The target is the abortive phage infection protein from the Bacteroidota/Chlorobiota group.

Target sequence: MAARKRHKEQLKKKRKTEPDFERATPVLSEKPTILIVCEGENTEPSYFNQFRLSSATVKPVGEGYNTISLVNRAIQLANEKSYEQVWCVFDKDDFSDNDFNNAIVMAKANNFGLAYSNQAFEYWLILHFNDHQGGGMHRDDYNDKINQLIKPFKVEYDGKKSKIINEDFFELLDGFDEKTDEKRVDLAIKRAERNYKQHNHSNPAKEESTTTVFKLVEELLKYV

Starting minibinder: SSDEEMEQQLKGLIRFAEENPDLSANEMFSILNIISSMIDESAGTGLSDKQVEMMEKILRLLEEIAKKRDDEEAAEILARIEALRERLHQ

In silico complex, binder last:
């Protein structure tokens, strides 16, 4: 009977996952301490902070840190304070293939989670609204594409100046798709994972377009 | 210090190579690129004996993985390992 004590209204609106009660004892997991190290100071922090997870710390790395230097900064931060999880968030952008790939290896070498995007974080945002099924999409198109997709909902994103994901935009990302009645974030996870799995990851820098931000978001969603 | 940061990174790379005997060619290329950059950054000051020892351990681990393959990428990895060994003894 305790296993049937669920928030019925919340579960009916928000869940598609079938529970498996046969061998599982429900784990009352305390929320893990999570460090999220971000390359950008505006977009990624404004996004991740809106998950409202008090055990997660979002740390932008300041000017001059990117790719492998971002991972090195994450190592320093993890030495200063103990975290159960450390995640590195960074973009391919204009960085060399070596810089991007070396950052991935260094993060793996430290057991850090990877939330990278090729070419940029905005690709993750696009996947909430658009079922991009592979191939390239140049980052110069992202700001206009995002605004084309969100303007019908009377939401705007200034990817050139403020680079802030405001509350209205986040509510839209966390909302329901009108055609499928699924959460947009769940659709984005499926699309990102499908596109990720189309590659063998022998050379992530050449795997455009991909994002692993869905892995971090899946982890955060366990505790919200 | 920069020496402490480099040693932290080298320790992580040793553990990564030890725990993943099936590293991809690209992962091995990335490790070799990182070591090459560390050597370049130390050209003026030199590497400590400990840093050289850690780098040599990484190169041995990668060599063992690459020798299990019989392809062009493995040959290039082995050639890069030898080039780095020569640089470590300068």
């Amino acid at each position: 009977m305790a296993a049937r004590k669920r928030h019925k209204e919340q579960l009916k609106k928000k869940r598609k996952t079938e529970p498996d009660f046969e061998r599982a004892t429900p784990v009352l997991s305390e929320k893990p301490t999570i460090l999220i190290v971000c390359e950008g100071e505006n977009t990624e922090p404004s996004y991740f902070n809106q998950f409202r997870l008090s055990s997660a710390t979002v740390k932008p790395v300041g000017e001059g840190y990117n790719t492998i230097s971002l991972v090195n900064r994450a190592i320093q931060l993890a030495n200063e304070k103990s975290y159960e999880q450390v995640w590195c968030v960074f973009d391919k952008d204009d960085f060399s293939d070596n810089d991007f790939n070396n950052a991935i290896v260094m993060a793996k070498a430290n057991n850090f989670g990877l939330a990278y995007s090729n070419q940029a974080f905005e690709y993750w945002l696009i996947l909430h609204f658009n079922d991009h099924q592979g191939g390239g999409m140049h980052r110069d198109d992202y700001n206009d594409k995002i605004n084309q997709l969100i303007k019908p909902f009377k939401v705007e994103y200034d990817g050139k100046k403020s680079k802030i994901i405001n509350e209205d935009f986040f509510e839209l990302l966390d909302g329901f798709d009108e055609k499928t009645d699924e959460k947009r974030v769940d659709l984005a996870i499926k699309r990102a994972e499908r596109n990720y799995k189309q590659h063998n990851h022998s050379n992530p820098a050449k795997e455009e377009s991909t994002t692993t931000v869905f892995k971090l978001v899946e982890e955060l969603l366990k505790y919200v | 210090s920069s020496d402490e940061e480099m040693e932290q990174q080298l320790k992580g790379l040793i553990r990564f190579a030890e725990e993943n005997p099936d590293l991809s060619a690209n992962e091995m290329f990335s490790i070799l690129n990182i070591i090459s950059s560390m050597i370049d950054e130390s050209a003026g000051t030199g590497l400590s004996d400990k840093q050289v020892e850690m780098m040599e351990k990484i190169l041995r681990l990668l060599e063992e993985i690459a020798k299990k393959r019989d392809d062009e990428e493995a040959a290039e990895i082995l050639a890069r390992i030898e080039a780095l060994r020569e640089r470590l003894h300068q």

All structures and effects here come from computing and comparing predicted interfaces, not from measurement.

## Round 1: Glu27

What does Glu27→Leu, in the binder's second helix, do?

Predicted affinity falls, so the starting design remains the reference, the best so far. Glutamate lies against target Val105 and forms a salt bridge with target Lys108. Leucine keeps only the Val105 contact, which suggests that the charge pair matters.

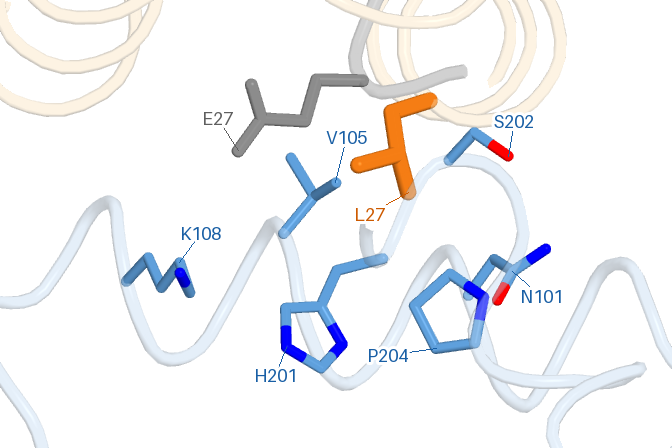
Glu27→Leu near target Val105 and Lys108, with the old side chain gray, the new one orange and target residues blue. Each close-up shows one of several predicted models, with close polar atoms joined by dashes; some don't hold up in repeat predictions, and the text doesn't count them.

## Round 2: Glu5, Gln8 and Phe16

How do Glu5→Met, Gln8→Arg and Phe16→Asn, all in the first helix, fare together?

They decrease predicted affinity and are dropped. Met5 and Arg8 turn glancing contacts into packing against target Ile75, and Arg8 hydrogen-bonds to target Asn79. However, Phe16 covers the target's Val105, Lys108 and Ala109, while Asn16 reaches only Ala109. That loss may outweigh the gains, though no substitution is isolated.

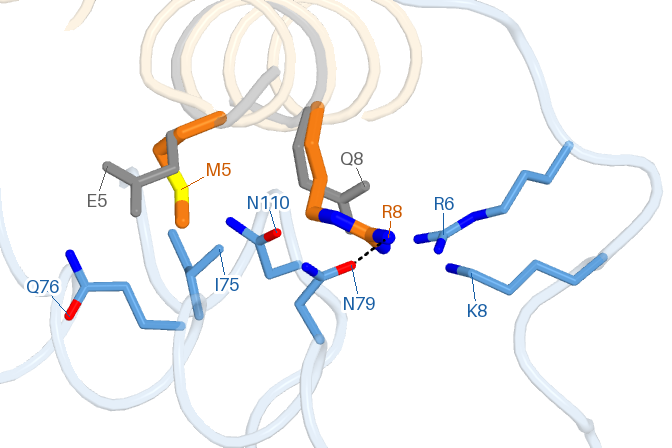
Gln8→Arg and Glu5→Met near target Ile75, Gln76 and Asn79, with the old binder overlaid on the new pose.

## Round 3: Glu5, Leu13 and Glu27

What follows when the first-helix substitutions Glu5→Met and Leu13→Met accompany Glu27→Trp?

Predicted affinity falls sharply, and the reference stands. Met5 meets target Ile75, while Met13 only grazes target Ala109. Trp27 spreads over the target's Asn101, Ile104, Val105 and Pro204 and hydrogen-bonds to its His201 backbone. Yet the salt bridge disappears, and binder Phe16 and Ser30 lose target Val105, perhaps displaced by the bulky ring.

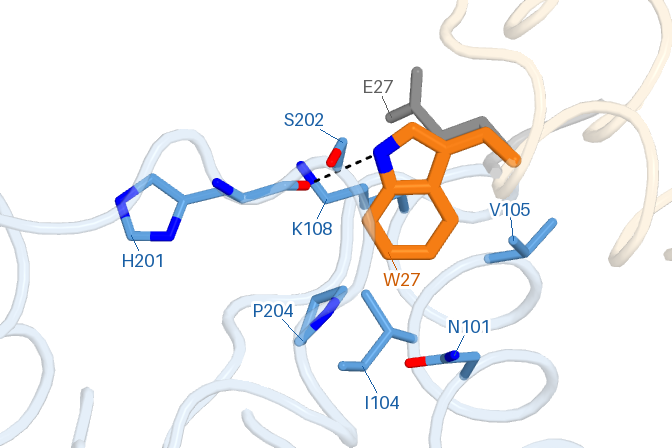
Glu27→Trp among target Ile104, Val105, Lys108, His201 and Pro204.

## Round 4: Ser30

What is the effect of Ser30→Phe in the second helix?

The decrease in predicted affinity is large, so serine stays. It fits against target Asn102 and Val105 and hydrogen-bonds to Asn102. Phenylalanine cannot make that bond and is probably too big, although the variant has no reliable pose to confirm this.

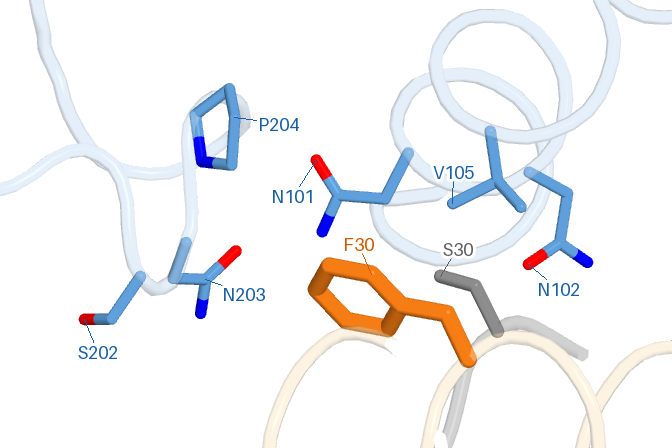
Ser30→Phe beside target Asn101, Asn102 and Val105.

## Round 5: Phe16

Does Phe16→Trp in the first helix make a difference?

Predicted affinity holds about level, and the reference keeps phenylalanine. Both rings cover target Val105, Lys108 and Ala109, so the larger one seems to add little. Binder Gln9 also picks up target Ile75, without evident benefit.

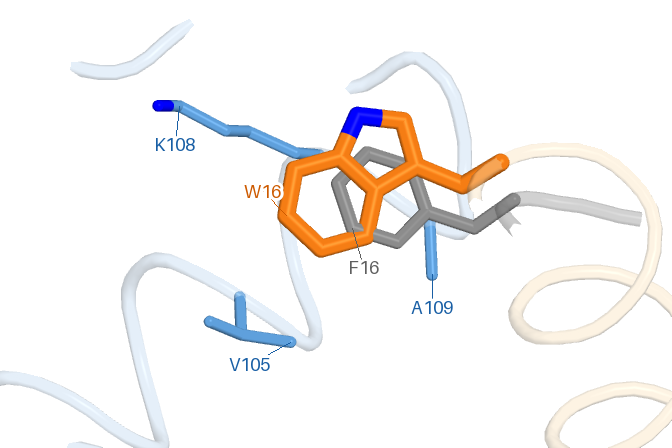
Phe16→Trp with target Val105, Lys108 and Ala109.

## Round 6: Glu5, Phe16 and Glu27

How does the binder respond to Glu5→Lys, Phe16→Tyr and Glu27→Tyr?

Its predicted affinity decreases, and none is retained. Position 5 stays marginal, brushing target Asn79 instead of Gln76. Tyr16 holds only target Lys108, while Tyr27 touches target Ile104, Val105 and Pro204 but forms no salt bridge. Either the reduced packing at 16 or the missing charge could be responsible.

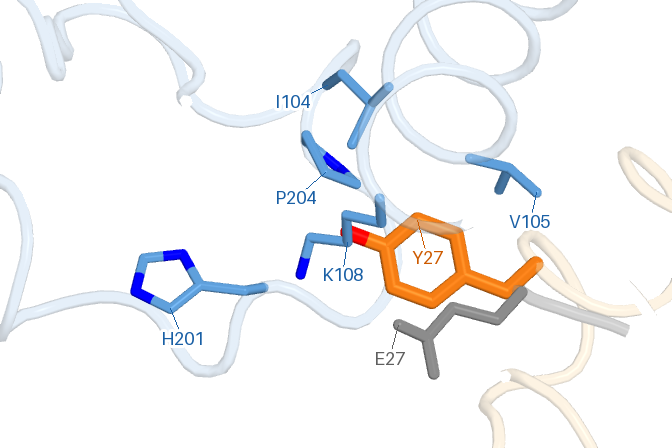
Glu27→Tyr near target Ile104, Val105, Lys108 and Pro204.

## Round 7: Glu27

What happens when Glu27→Arg reverses this second-helix charge?

Predicted affinity falls steeply, so glutamate remains. The variant cannot be placed on the target with confidence. A likely reason is that the attraction to target Lys108 becomes repulsion between two positive side chains.

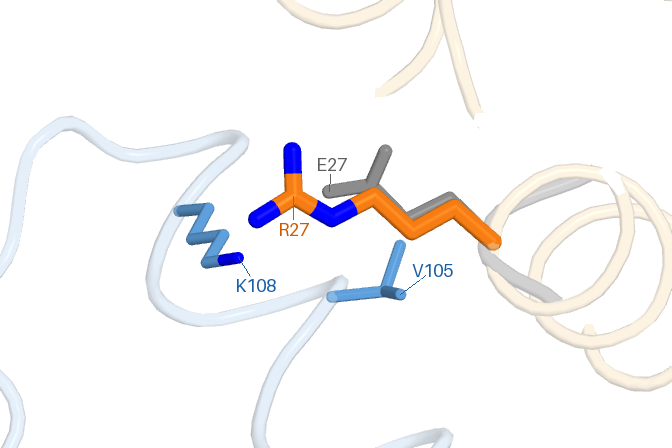
Glu27→Arg overlaid on the reference pose, beside target Val105 and Lys108.

## Round 8: Asn26, Glu27 and Ile34

What comes of Asn26→Ser, Glu27→Trp and Ile34→Val along the second helix?

Together they greatly decrease predicted affinity and are discarded. Ser26 adds a hydrogen bond to target Asn203, and Trp27 again trades the salt bridge for broader packing. The shorter Val34 only skims target Asn102 and Met106, where isoleucine sits snugly. Binder Phe16 also loses target Val105 and Ala109, so several losses may contribute.

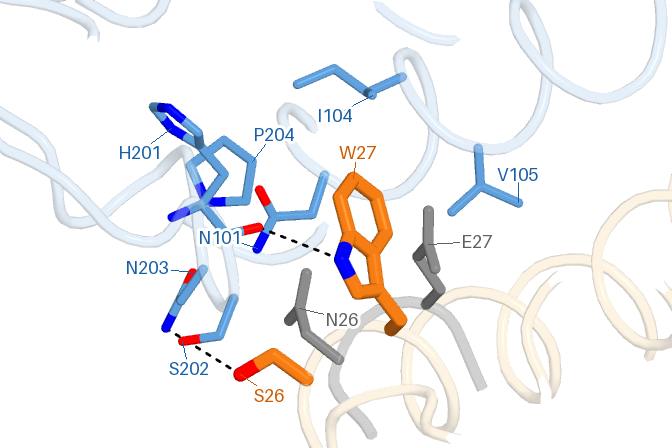
Glu27→Trp and Asn26→Ser near target Ile104, Val105, His201 and Asn203.

## Round 9: Ile34

How does Ile34→Tyr, alone in the second helix, compare with the reference?

Predicted affinity decreases, leaving isoleucine in place. Tyrosine still meets target Asn102 and Met106, and adds contact with target Ile68 and a hydrogen bond to the Asn102 backbone. These contacts do not explain the decrease.

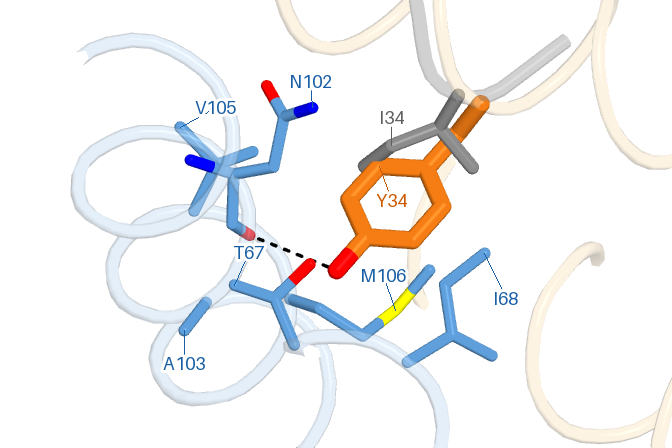
Ile34→Tyr among target Ile68, Asn102 and Met106.

## Round 10: Phe16

What does Phe16→Ala do in the first helix?

It brings a large fall in predicted affinity and is rejected. Alanine reaches target Ala109 but neither Val105 nor Lys108, and a new contact between binder Ile31 and target Val105 does not compensate. The ring probably earns its place by burying the valine and the lysine's hydrocarbon stem.

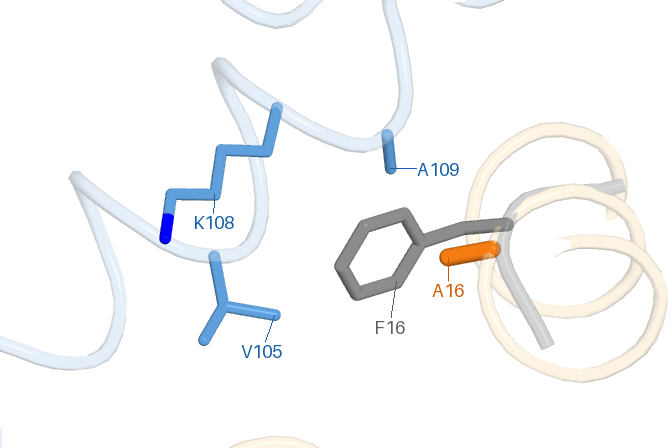
Phe16→Ala facing target Val105, Lys108 and Ala109.

## Round 11: Glu5, Arg15 and Ser30

What if Glu5→Asp and Arg15→Ala in the first helix join Ser30→Lys in the second?

Predicted affinity decreases sharply, and the reference is unchanged. No dependable pose emerges. Alanine cannot reproduce Arg15's hydrogen bonds to target Asn111 and the target's Ala109 backbone, and lysine may crowd serine's place beside target Asn102. Crowding would agree with round 4, but these effects are not separated.

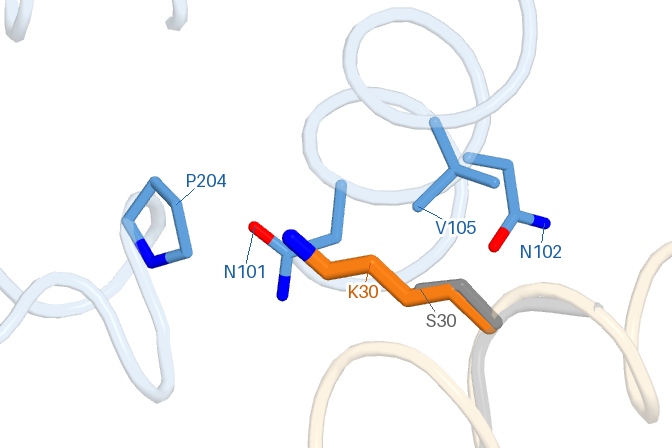
Ser30→Lys overlaid on the reference pose, near target Asn101, Asn102 and Val105.

## Round 12: Arg15

How does the first-helix substitution Arg15→Lys turn out?

Predicted affinity is essentially unchanged, and arginine stays. Lysine gives up the bonds to target Ala109 and Asn111 and finds no lasting contact. Those bonds therefore look dispensable, which points tentatively toward Ser30→Lys as the problem in round 11.

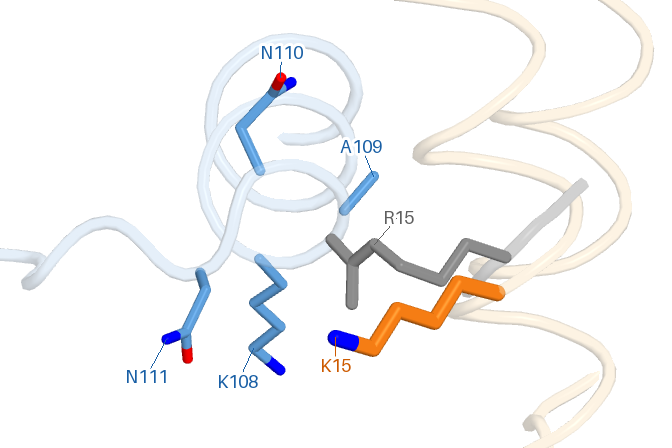
Arg15→Lys near target Ala109, Asn110 and Asn111.

## Round 13: Gly12, Asn26 and Met54

What results from Gly12→Ala, Asn26→Thr and Met54→Leu, in the first, second and third helices respectively?

Predicted affinity rises, and all three enter the new reference. Ala12 rests on target Ala109, which glycine hardly reaches. Thr26 keeps target Asn203 and adds target Asn101, while position 54 has no stable target contact before or after. Binder Ile31 gains target Val105, and binder Arg15 loses its bond to the Ala109 backbone. A closer fit of small side chains may explain the rise, but no single substitution can claim it.

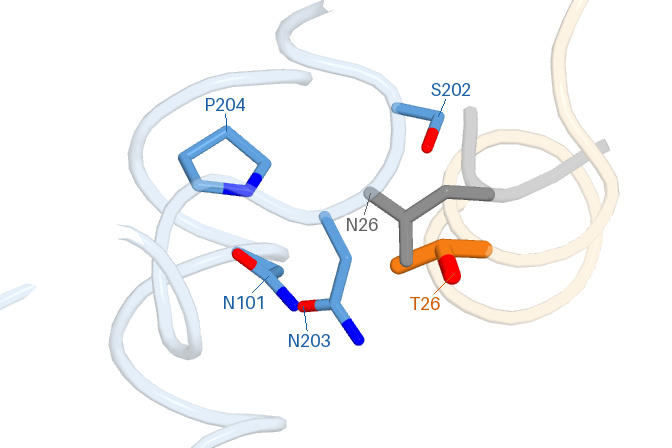
Asn26→Thr with target Asn101, Ser202 and Asn203.

## Round 14: Ser24

On this reference, what does Ser24→Asn in a binder loop do?

It increases predicted affinity and is carried forward. Both side chains lie against target Ser202, but only serine hydrogen-bonds to its backbone. The contacts thus leave the increase unexplained.

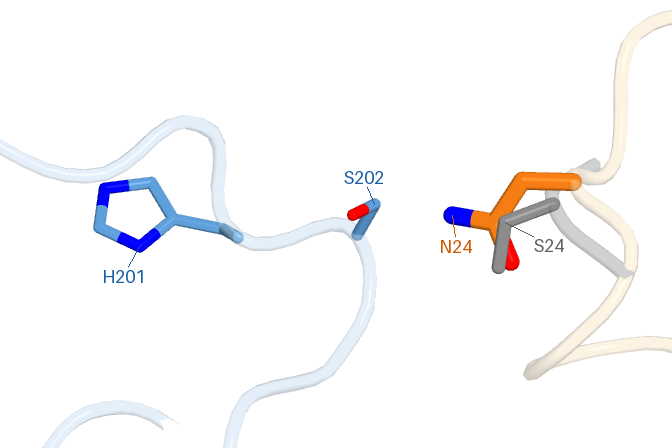
Ser24→Asn beside target His201 and Ser202.

## Round 15: Gln9

Where does Gln9→Lys in the first helix lead?

Predicted affinity rises, and lysine joins the reference. Like glutamine, it hydrogen-bonds to target Asn72 and touches target Met106, but it also lies against target Ile75. Its long hydrocarbon stem plausibly suits these nonpolar neighbors while its tip keeps the bond. Reaching Ile75 may not be the whole reason, since glutamine does so in round 5 without a net gain.

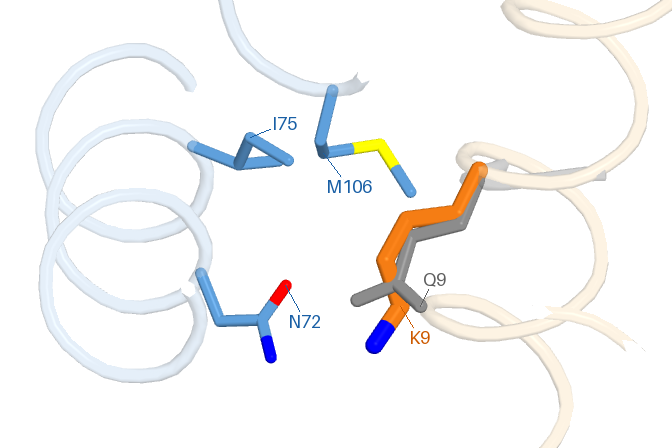
Gln9→Lys among target Asn72, Ile75 and Met106.

## What this target wants

The best design carries Gln9→Lys, Gly12→Ala, Ser24→Asn, Asn26→Thr and Met54→Leu. Its predicted affinity is far above that of the start, and its interface is modelled with confidence.

Final sequence: SSDEEMEQKLKALIRFAEENPDLNATEMFSILNIISSMIDESAGTGLSDKQVELMEKILRLLEEIAKKRDDEEAAEILARIEALRERLHQ

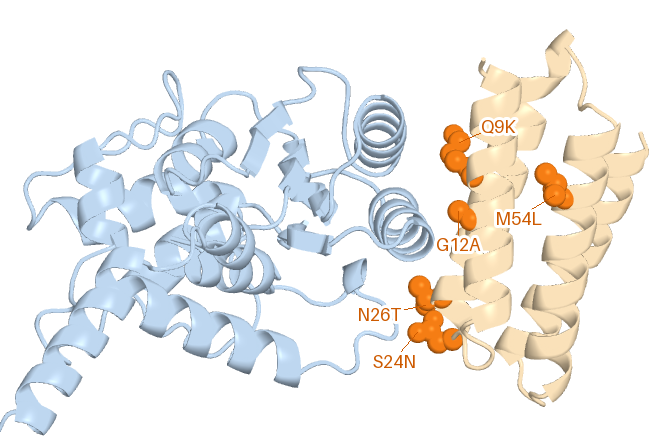
The final complex, with the target pale blue, the binder pale orange and side chains that differ from the start as orange spheres.

The predictions favor a binder centered on the target's helical stretch from Asn102 to Ala109. Binder position 16 does best with phenylalanine or tryptophan, 27 with a glutamate paired to target Lys108, 30 with a small hydrogen-bonding serine, and 34 with isoleucine against target Met106.

Around this core, they favor binder Lys9 reaching target Asn72 and Ile75, and binder Asn24 beside target Ser202. The compact Ala12 and Thr26 on the binder are favored as a set with Leu54. Binder position 15 appears not to need its hydrogen bonds.

They argue against removing or reversing the charge at 27, stripping the ring from 16, and placing bulky side chains at 30 or 34. Extra contacts alone do not ensure higher predicted affinity, especially when they come at the expense of the core.